# Designing a minibinder against a DUF4268 domain-containing protein

The target is a DUF4268 domain-containing protein from Chloroflexota, and the sequence here may be just one domain of it. The site consists mainly of strands and loops, with aromatic side chains lying among charged ones.

Target sequence: MPPRRVRISAGGARQRPARASGSLTIRDFLARVHEGVAARIGPALDGFETRQRFGYLQFFRGSPDVHYEVWAQRKTARVEIGLHFEGERDRNYEAAELLALRAPDVQAAIGPEYELEEWTPAWTRLHRSFDAPSLTPELAGEAAERVVALMRGLEPIIEQMELRR

Starting minibinder, 75 residues: MAKPKLTKEEFEELQSQISEDPTEEELRRVVRAFLRKHGLTTSQLAALVFEQGPEFNADGILPRYLKYNPFDDDE

Folding the sequences together gives this model.
């Protein structure tokens, strides 16, 4: 049944959805992203483990030193999605250099919006951020889709270049 | 050059006060108390954590929390 425009004439003072209520807590937002990834990940991406901390959610195989991350950044009202290298410094930098050498393949696999960055003195990442003025269930679904797309695009490259060790 | 002066032991003290899955309120309280105790600004602690990150904070929670200066008044 198509919903009609129902004019609520009398008592309409309470019609407005009062809300900041569409926004999840960071914890609940990341839990929904996790559920969304689990629902979308297929046998080809089998073997991922998950780790959730305050503000971020990680997916990895074997060592968490190389992981996909969803990071909810409340102060800037953004969500970051990326592939992080947080192992030994030399290995993190080597992985970033190898990805830079494969930049056309990376762009073909995941699009041009991801940036390669040294974001601490020891850690590197290939990431992008999205405006997130509210942490909605819809945004969690979109984040889950993007994480899975990132995994599908990058896992062949990670494997070919042996970036996990 | 006015670099922060925080020892490995002082970092371990801070790390030990943060639970494995802290709330933001817990992090704010623990970090603010630590800054006051040691006479540091947020920026000074962040710089030290970013320069020495994996050595002192292998789980990554402090770098992520401090990246955006959670205490605007500490500038």
């Amino acid at each position: 049944m198509p919903p009609r425009r129902v004019r609520i004439s009398a008592g309409g003072a309470r019609q407005r959805p009062a809300r900041a209520s569409g926004s999840l807590t960071i914890r609940d937002f990341l839990a929904r992203v996790h559920e969304g990834v689990a629902a979308r990940i297929g046998p080809a991406l089998d073997g991922f483990e998950t780790r959730q901390r305050f503000g971020y959610l990680q997916f990895f195989r074997g060592s968490p030193d190389v992981h996909y991350e969803v990071w909810a950044q409340r102060k800037t009202a953004r969500v970051e999605i990326g592939l992080h290298f947080e192992g030994e410094r030399d290995r993190n930098y080597e992985a970033a250099e190898l990805l830079a050498l494969r930049a056309p393949d990376v762009q073909a696999a995941i699009g041009p919006e991801y940036e390669l960055e040294e974001w601490t003195p020891a850690w590197t990442r290939l990431h992008r951020s999205f405006d997130a003025p509210s942490l909605t269930p819809e945004l969690a679904g979109e984040a889950a889709e993007r994480v899975v797309a990132l995994m599908r695009g990058l896992e062949p490259i990670i494997e070919q270049m042996e970036l996990r060790r | 050059m006015a670099k922060p002066k925080l020892t490995k032991e002082e970092f371990e003290e801070l790390q030990s006060q943060i639970s494995e899955d802290p709330t933001e309120e817990e992090l704010r309280r623990v970090v603010r108390a630590f800054l006051r105790k040691h006479g540091l600004t947020t920026s000074q602690l962040a710089a030290l954590v970013f320069e020495q990150g994996p050595e002192f904070n292998a789980d990554g929670i402090l770098p992520r929390y401090l990246k955006y200066n959670p205490f605007d008044d500490d500038e």

The binder's fourth helix lies against target Tyr56, Trp71, Trp119 and Trp123. Its second helix meets target Phe54, and its third sits by target Thr120. All structures and outcomes here come from computation, not experiment. Each trial mutates the best design so far, called the template.

## 1. Positions 35, 57 and 63

The binder takes three mutations: leucine 35 to alanine, asparagine 57 to arginine and proline 63 to valine. Leu35, in helix 2, has no lasting target contact. Loop residue Asn57 grazes target Trp123, and Pro63 in helix 4 rests against that ring.

The variant outperforms the start in silico and becomes the template. Arg57 forms a salt bridge with target Asp65, Val63 stays against Trp123, and Ala35 remains uninvolved. Binder Ile61 gains contact with target Arg53, while binder Asp59 loses a backbone hydrogen bond to target Tyr56. The charge pair or the removal of a helical proline could help, but neither is tested alone.

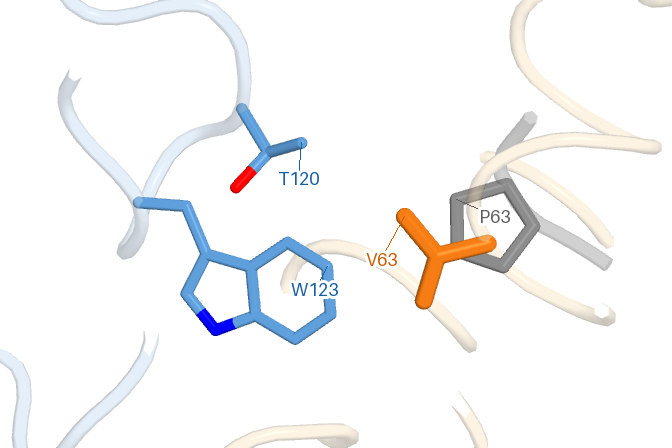
Proline 63 to valine beside target Thr120 and Trp123, with the old side chain gray, the new one orange and target residues blue. Throughout, dashed lines are the polar contacts of just the one model drawn; the description keeps to bonds found in a majority of the models.

## 2. Position 61

Isoleucine 61 to valine trims a helix 4 residue that touches target Arg53, Phe54 and Tyr56 and makes a backbone hydrogen bond to Tyr56.

By the score it is far inferior, and it is dropped. No reliable binding arrangement is predicted. Losing a methyl group may loosen the packing in this particular sequence, but there are no contacts to confirm that.

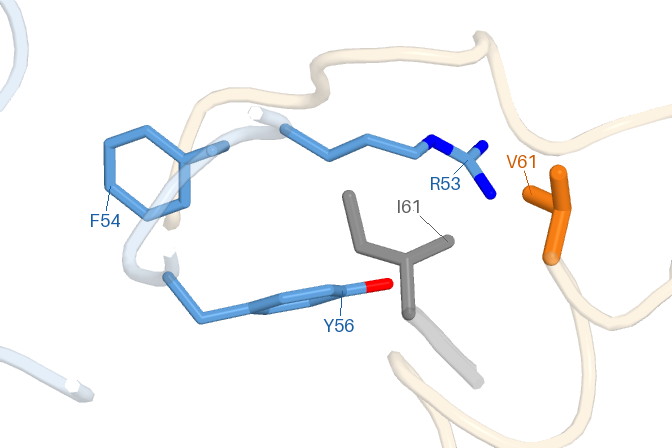
Isoleucine 61 to valine, overlaid on the earlier pose, with target Arg53, Phe54 and Tyr56.

## 3. Position 60

Glycine 60 to threonine adds a side chain where helix 4 just brushes target Tyr56 and Trp123.

This underperforms badly in silico, leaving the binder's placement uncertain, so the template stays. Glycine probably allows a close approach that a branched side chain obstructs.

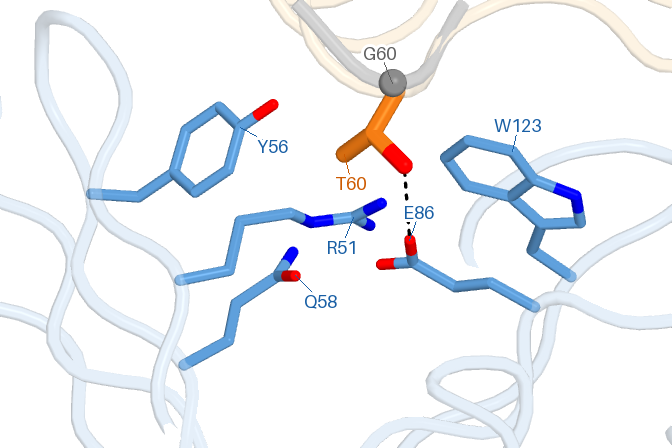
Glycine 60 to threonine among target Arg51, Tyr56, Gln58, Glu86 and Trp123.

## 4. Position 64

Next is arginine 64 to leucine, in helix 4. The arginine lies against target Tyr56, Trp71 and Trp119, forms salt bridges with Glu69 and Glu86, and hydrogen-bonds to His84.

The mutant is far inferior by the score and is discarded, with no dependable complex to inspect. Leucine is hydrophobic but lacks arginine's reach and charge, so it likely leaves the acidic side chains without a partner.

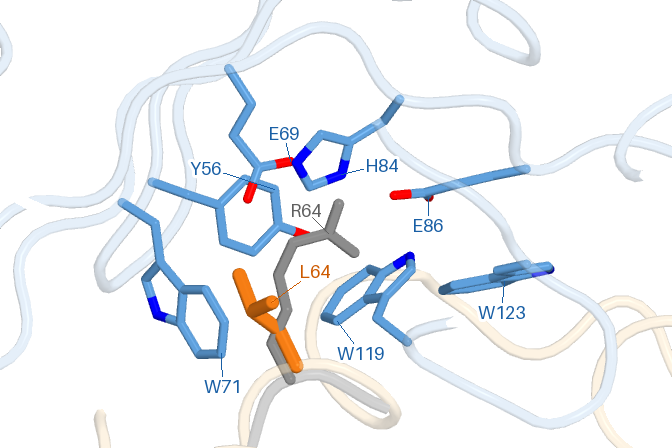
Arginine 64 to leucine, overlaid on the earlier pose, with target Tyr56, Glu69, Trp71, His84, Glu86 and Trp119.

## 5. Position 60

Glycine 60 to alanine puts just a methyl group where the binder skims target Tyr56 and Trp123.

It underperforms by a wide margin in silico and is not kept. The binder again cannot be placed reliably, which suggests that the trouble goes beyond threonine's branching: there may be no room for a side chain.

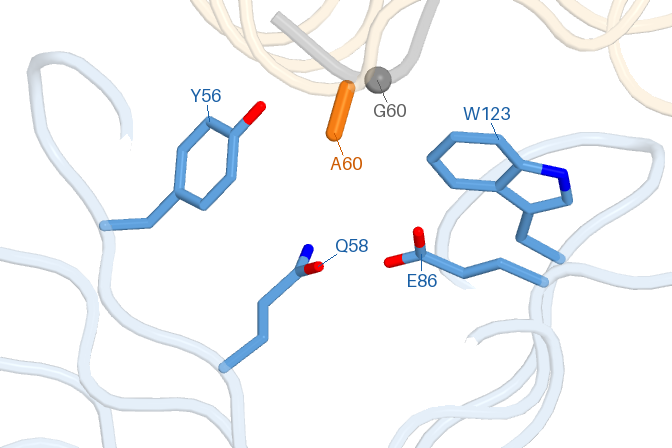
Glycine 60 to alanine near target Tyr56, Gln58, Glu86 and Trp123.

## 6. Positions 15, 50 and 69

This trial combines glutamine 15 to glutamate, phenylalanine 50 to tyrosine and asparagine 69 to leucine. Gln15 in helix 1 has no consistent target partner, Phe50 in helix 3 leans on target Thr120 and Pro121, and Asn69 in helix 4 hydrogen-bonds to target Lys75.

The combination is inferior by the score, so the template stands. Tyr50 keeps those contacts and adds a hydrogen bond to the target's Trp119 backbone, while neither Glu15 nor Leu69 engages steadily. Binder Tyr68 gains a hydrogen bond to target Trp71, and binder Ile61 loses target Phe54. Losing Asn69's polar contact may outweigh the gains, though the mutations cannot be separated.

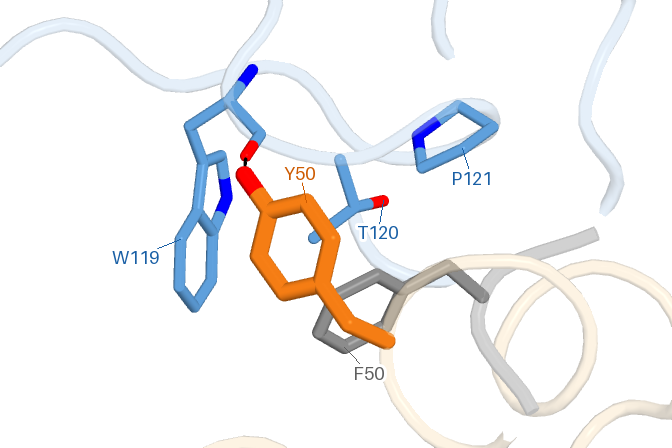
Phenylalanine 50 to tyrosine beside target Trp119, Thr120 and Pro121.

## 7. Position 22

Proline 22 to lysine changes a loop residue in faint contact with target Arg53 and Phe54.

In silico it underperforms heavily and is set aside, without a trustworthy pose. Proline may hold the loop in shape, or lysine may be repelled by Arg53.

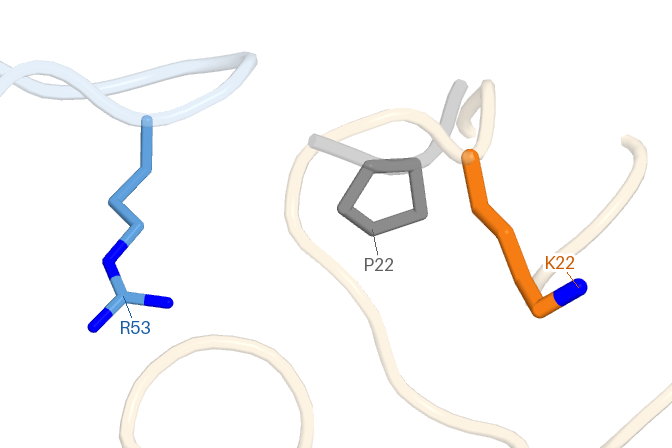
Proline 22 to lysine near target Arg53.

## 8. Position 50

Phenylalanine 50 to histidine swaps the ring resting on target Thr120 and Pro121 for a smaller, more polar one.

Histidine is superior by the score and enters the template. It touches the same residues, so the contacts do not explain the gain. A polar ring may simply suit this edge of the site.

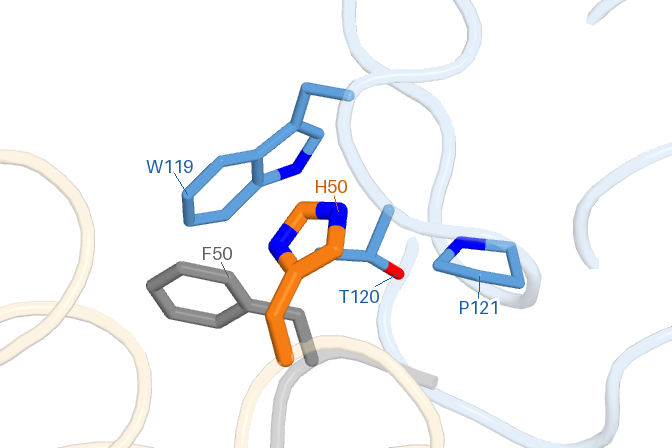
Phenylalanine 50 to histidine, with the old binder overlaid on the new pose, beside target Trp119, Thr120 and Pro121.

## 9. Positions 58, 59 and 61

The mutations are alanine 58 to leucine, aspartate 59 to glutamate and isoleucine 61 to arginine. In the loop, Ala58 grazes target Trp123 and Asp59 forms a salt bridge with target Arg53. Ile61 sits against target Arg53 and Tyr56.

The set is far inferior by the score and is dropped, with the binding geometry unresolved. Placing arginine beside positively charged Arg53 is a plausible cause, but either loop mutation could contribute.

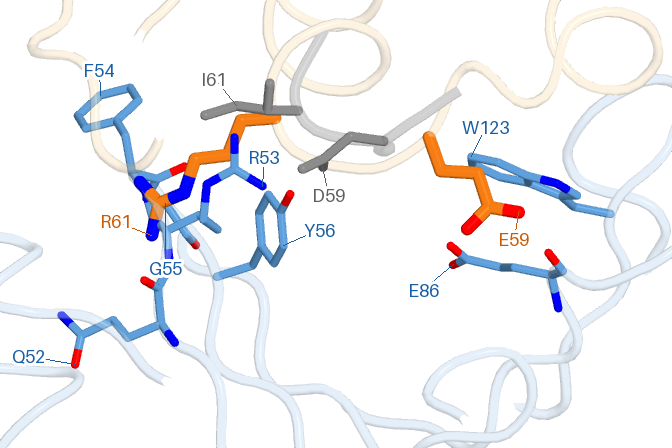
Isoleucine 61 to arginine and aspartate 59 to glutamate, overlaid on the earlier pose, near target Arg53, Phe54, Tyr56 and Trp123.

## 10. Positions 20, 28 and 57

Glutamate 20 to arginine comes with arginine 28 to lysine and arginine 57 to lysine. Loop residue Glu20 makes a backbone hydrogen bond to target Arg53, and Arg28 in helix 2 has no regular target contact. Arg57 pairs with target Asp65 and Glu88 and touches Gly87.

Together they underperform severely in silico, and the template stays. No convincing complex emerges. Repulsion between the new Arg20 and target Arg53 is one possibility, untested alone.

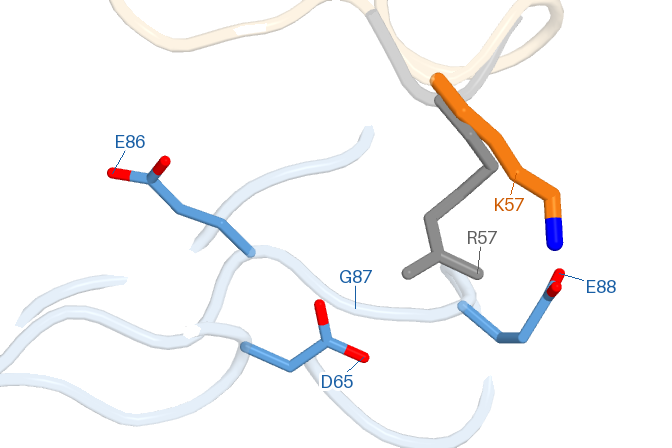
Arginine 57 to lysine, overlaid on the earlier pose, with target Asp65, Glu86, Gly87 and Glu88.

## 11. Position 21

Aspartate 21 to asparagine neutralizes a loop residue that lightly touches target Gln52, Arg53 and Phe54.

The score is about level, and the mutation is not adopted. Asn21 makes the same glancing contacts, so the charge seems to matter little.

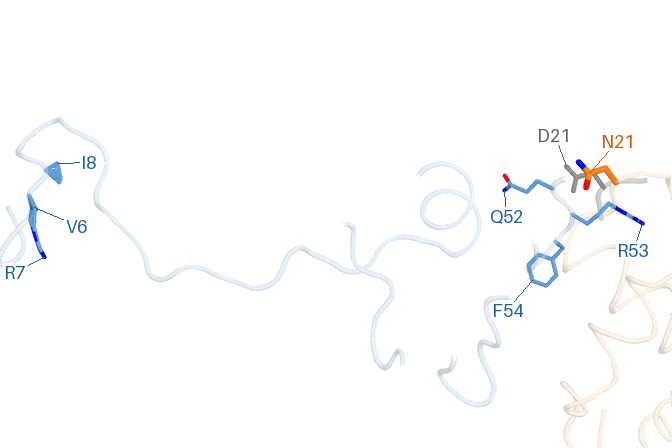
Aspartate 21 to asparagine near target Gln52, Arg53 and Phe54.

## 12. Position 20

Glutamate 20 to phenylalanine puts a ring on the residue whose backbone hydrogen-bonds to target Arg53.

It roughly ties the template in silico and is not kept. Phe20 retains the bond and also lies against Arg53, to no evident benefit. A bond made through the backbone probably explains why this swap is tolerated.

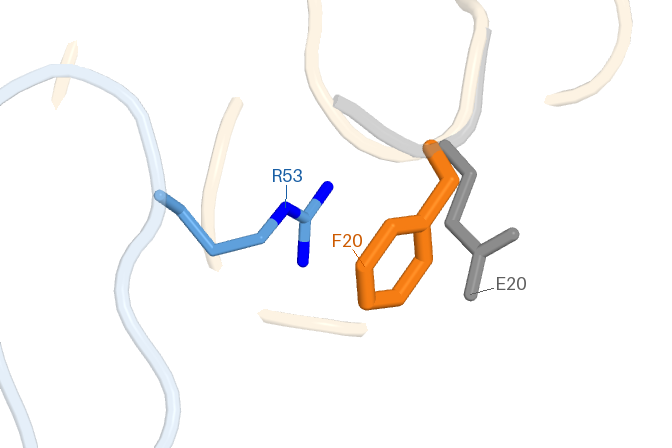
Glutamate 20 to phenylalanine beside target Arg53, with the old binder overlaid on the new pose.

## 13. Positions 20, 58 and 61

Here glutamate 20 to isoleucine joins alanine 58 to phenylalanine and isoleucine 61 to valine. Beforehand, Glu20 bonds to target Arg53, Ala58 brushes target Trp123, and Ile61 contacts target Arg53 and Tyr56.

The variant is comparable by the score, so the template holds. Ile20 and Phe58 behave like their predecessors, while Val61 keeps its contact and backbone bond with Tyr56 but loses Arg53. Binder Glu24, Val63 and Tyr68 gain contacts with target Arg74, Trp119 and Lys75, respectively, and Tyr68 loses a hydrogen bond to target Glu80. Valine's cost in trial 2 thus appears to depend on context, perhaps being offset here by the companion mutations or His50.

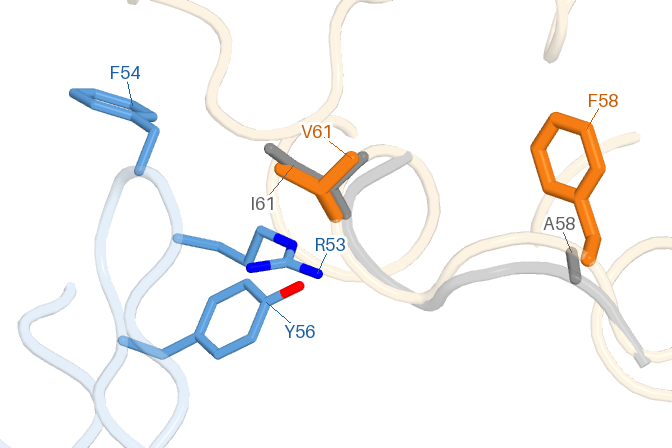
Isoleucine 61 to valine and alanine 58 to phenylalanine, with target Arg53, Phe54 and Tyr56.

## 14. Position 65

Tyrosine 65 to leucine replaces a helix 4 ring that only just reaches target Phe54.

Leucine is far inferior by the score, yields no credible pose and is discarded. So light a contact hardly explains the loss, and the tyrosine may instead support the binder's own fold.

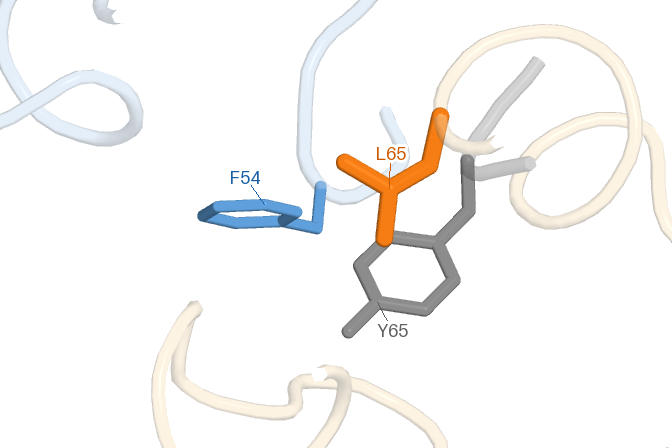
Tyrosine 65 to leucine near target Phe54.

## 15. Position 24

Glutamate 24 to valine alters a helix 2 residue lying against target Phe54.

The mutant underperforms sharply in silico and is dropped, its docking uncertain. Valine is less comfortable in a helix, and it cannot form the salt bridge to target Arg74 seen in some earlier models. Either could matter.

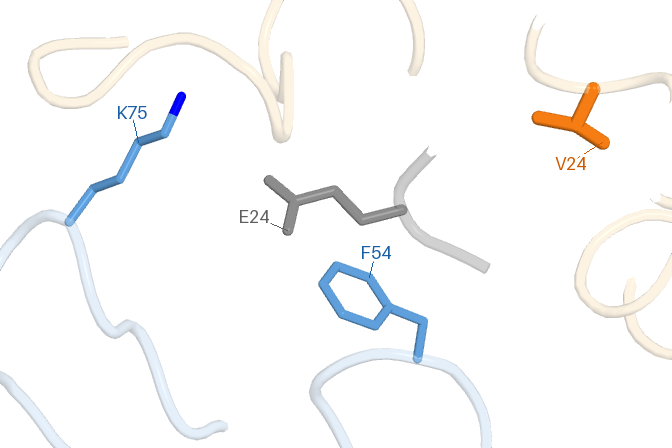
Glutamate 24 to valine, overlaid on the earlier pose, with target Phe54 and Lys75.

## 16. Position 60

Glycine 60 to isoleucine brings a large hydrophobic group to the spot that skims target Tyr56 and Trp123.

By the score it is far inferior, with no settled pose, and the template stays. Small, polar and bulky replacements all fare poorly, pointing to a lack of space.

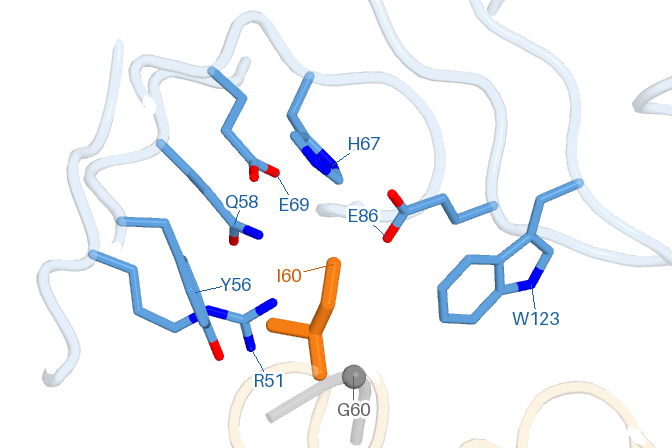
Glycine 60 to isoleucine among target Tyr56, Gln58, His67, Glu69, Glu86 and Trp123.

## 17. Position 57

Arginine 57 to tyrosine replaces the loop residue that pairs with target Asp65 and Glu88 and touches Gly87.

In silico the two designs perform about equally, and arginine stays. Tyr57 merely grazes target Trp123, while binder Asp59 regains its backbone hydrogen bond to target Tyr56. Either the salt bridges contribute little or that bond may compensate.

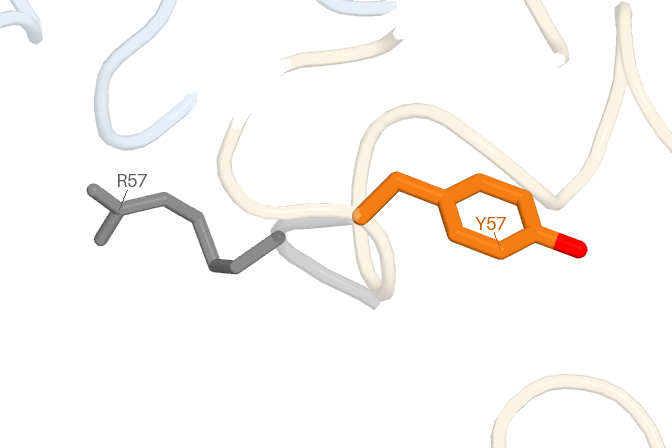
Arginine 57 to tyrosine, with the old binder overlaid on the new pose and no target residue near enough to draw.

## 18. Position 70

Proline 70 to leucine changes the loop after helix 4, where proline makes slight contact with target Lys75.

This outperforms the template in silico and is kept. Leu70 itself still only brushes Lys75. Binder Glu24 gains a salt bridge with target Arg74, His50 hydrogen-bonds to the target's Trp119 backbone, and Val63 reaches that tryptophan. Binder His50, Arg64 and Lys67 lose packing against target Pro121, Glu69 and Trp71, respectively. The benefit is probably indirect, with a freer loop letting the interface resettle.

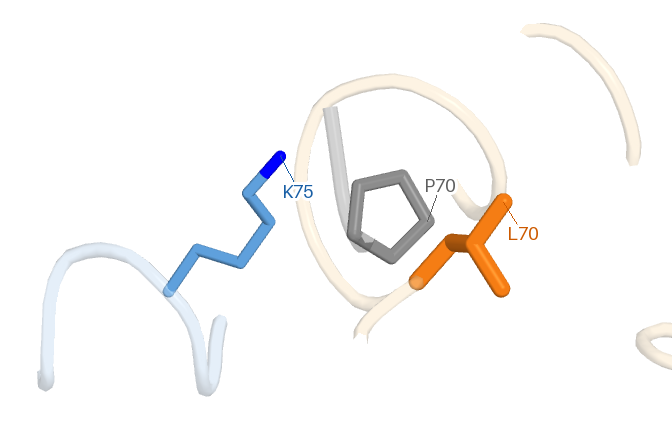
Proline 70 to leucine near target Lys75.

## The final design and what the target wants

The best design comes from trial 18 and is far superior to the start by the score, with a confidently predicted interface. It carries leucine 35 to alanine, phenylalanine 50 to histidine, asparagine 57 to arginine, proline 63 to valine and proline 70 to leucine.

Final sequence: MAKPKLTKEEFEELQSQISEDPTEEELRRVVRAFARKHGLTTSQLAALVHEQGPEFRADGILVRYLKYNLFDDDE

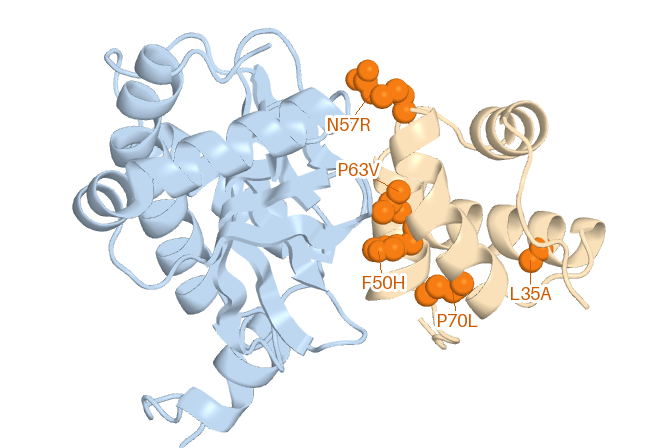
The final complex, with the target pale blue, the binder pale orange and side chains that differ from the start as orange spheres.

The predictions favor an interface built on binder helix 4. They call for glycine at 60, a branched hydrophobic residue at 61 against target Tyr56 (isoleucine is safer than valine), and arginine at 64 to meet both the target's aromatic rings and its Glu69 and Glu86. Binder Val63 covers target Trp119 and Trp123, while binder Tyr68 and Asn69 hydrogen-bond to the target backbone around Arg74.

Around that core, the models favor keeping binder Glu24 and Tyr65 by target Phe54, with proline at 22, histidine at 50 and leucine at 70. Binder positions 20, 21, 57 and 58 tolerate some substitutions. For predicted binding, avoid side chains at 60 and aliphatic replacements like those tried at 24, 64 and 65. More tentatively, avoid new positive charge near target Arg53.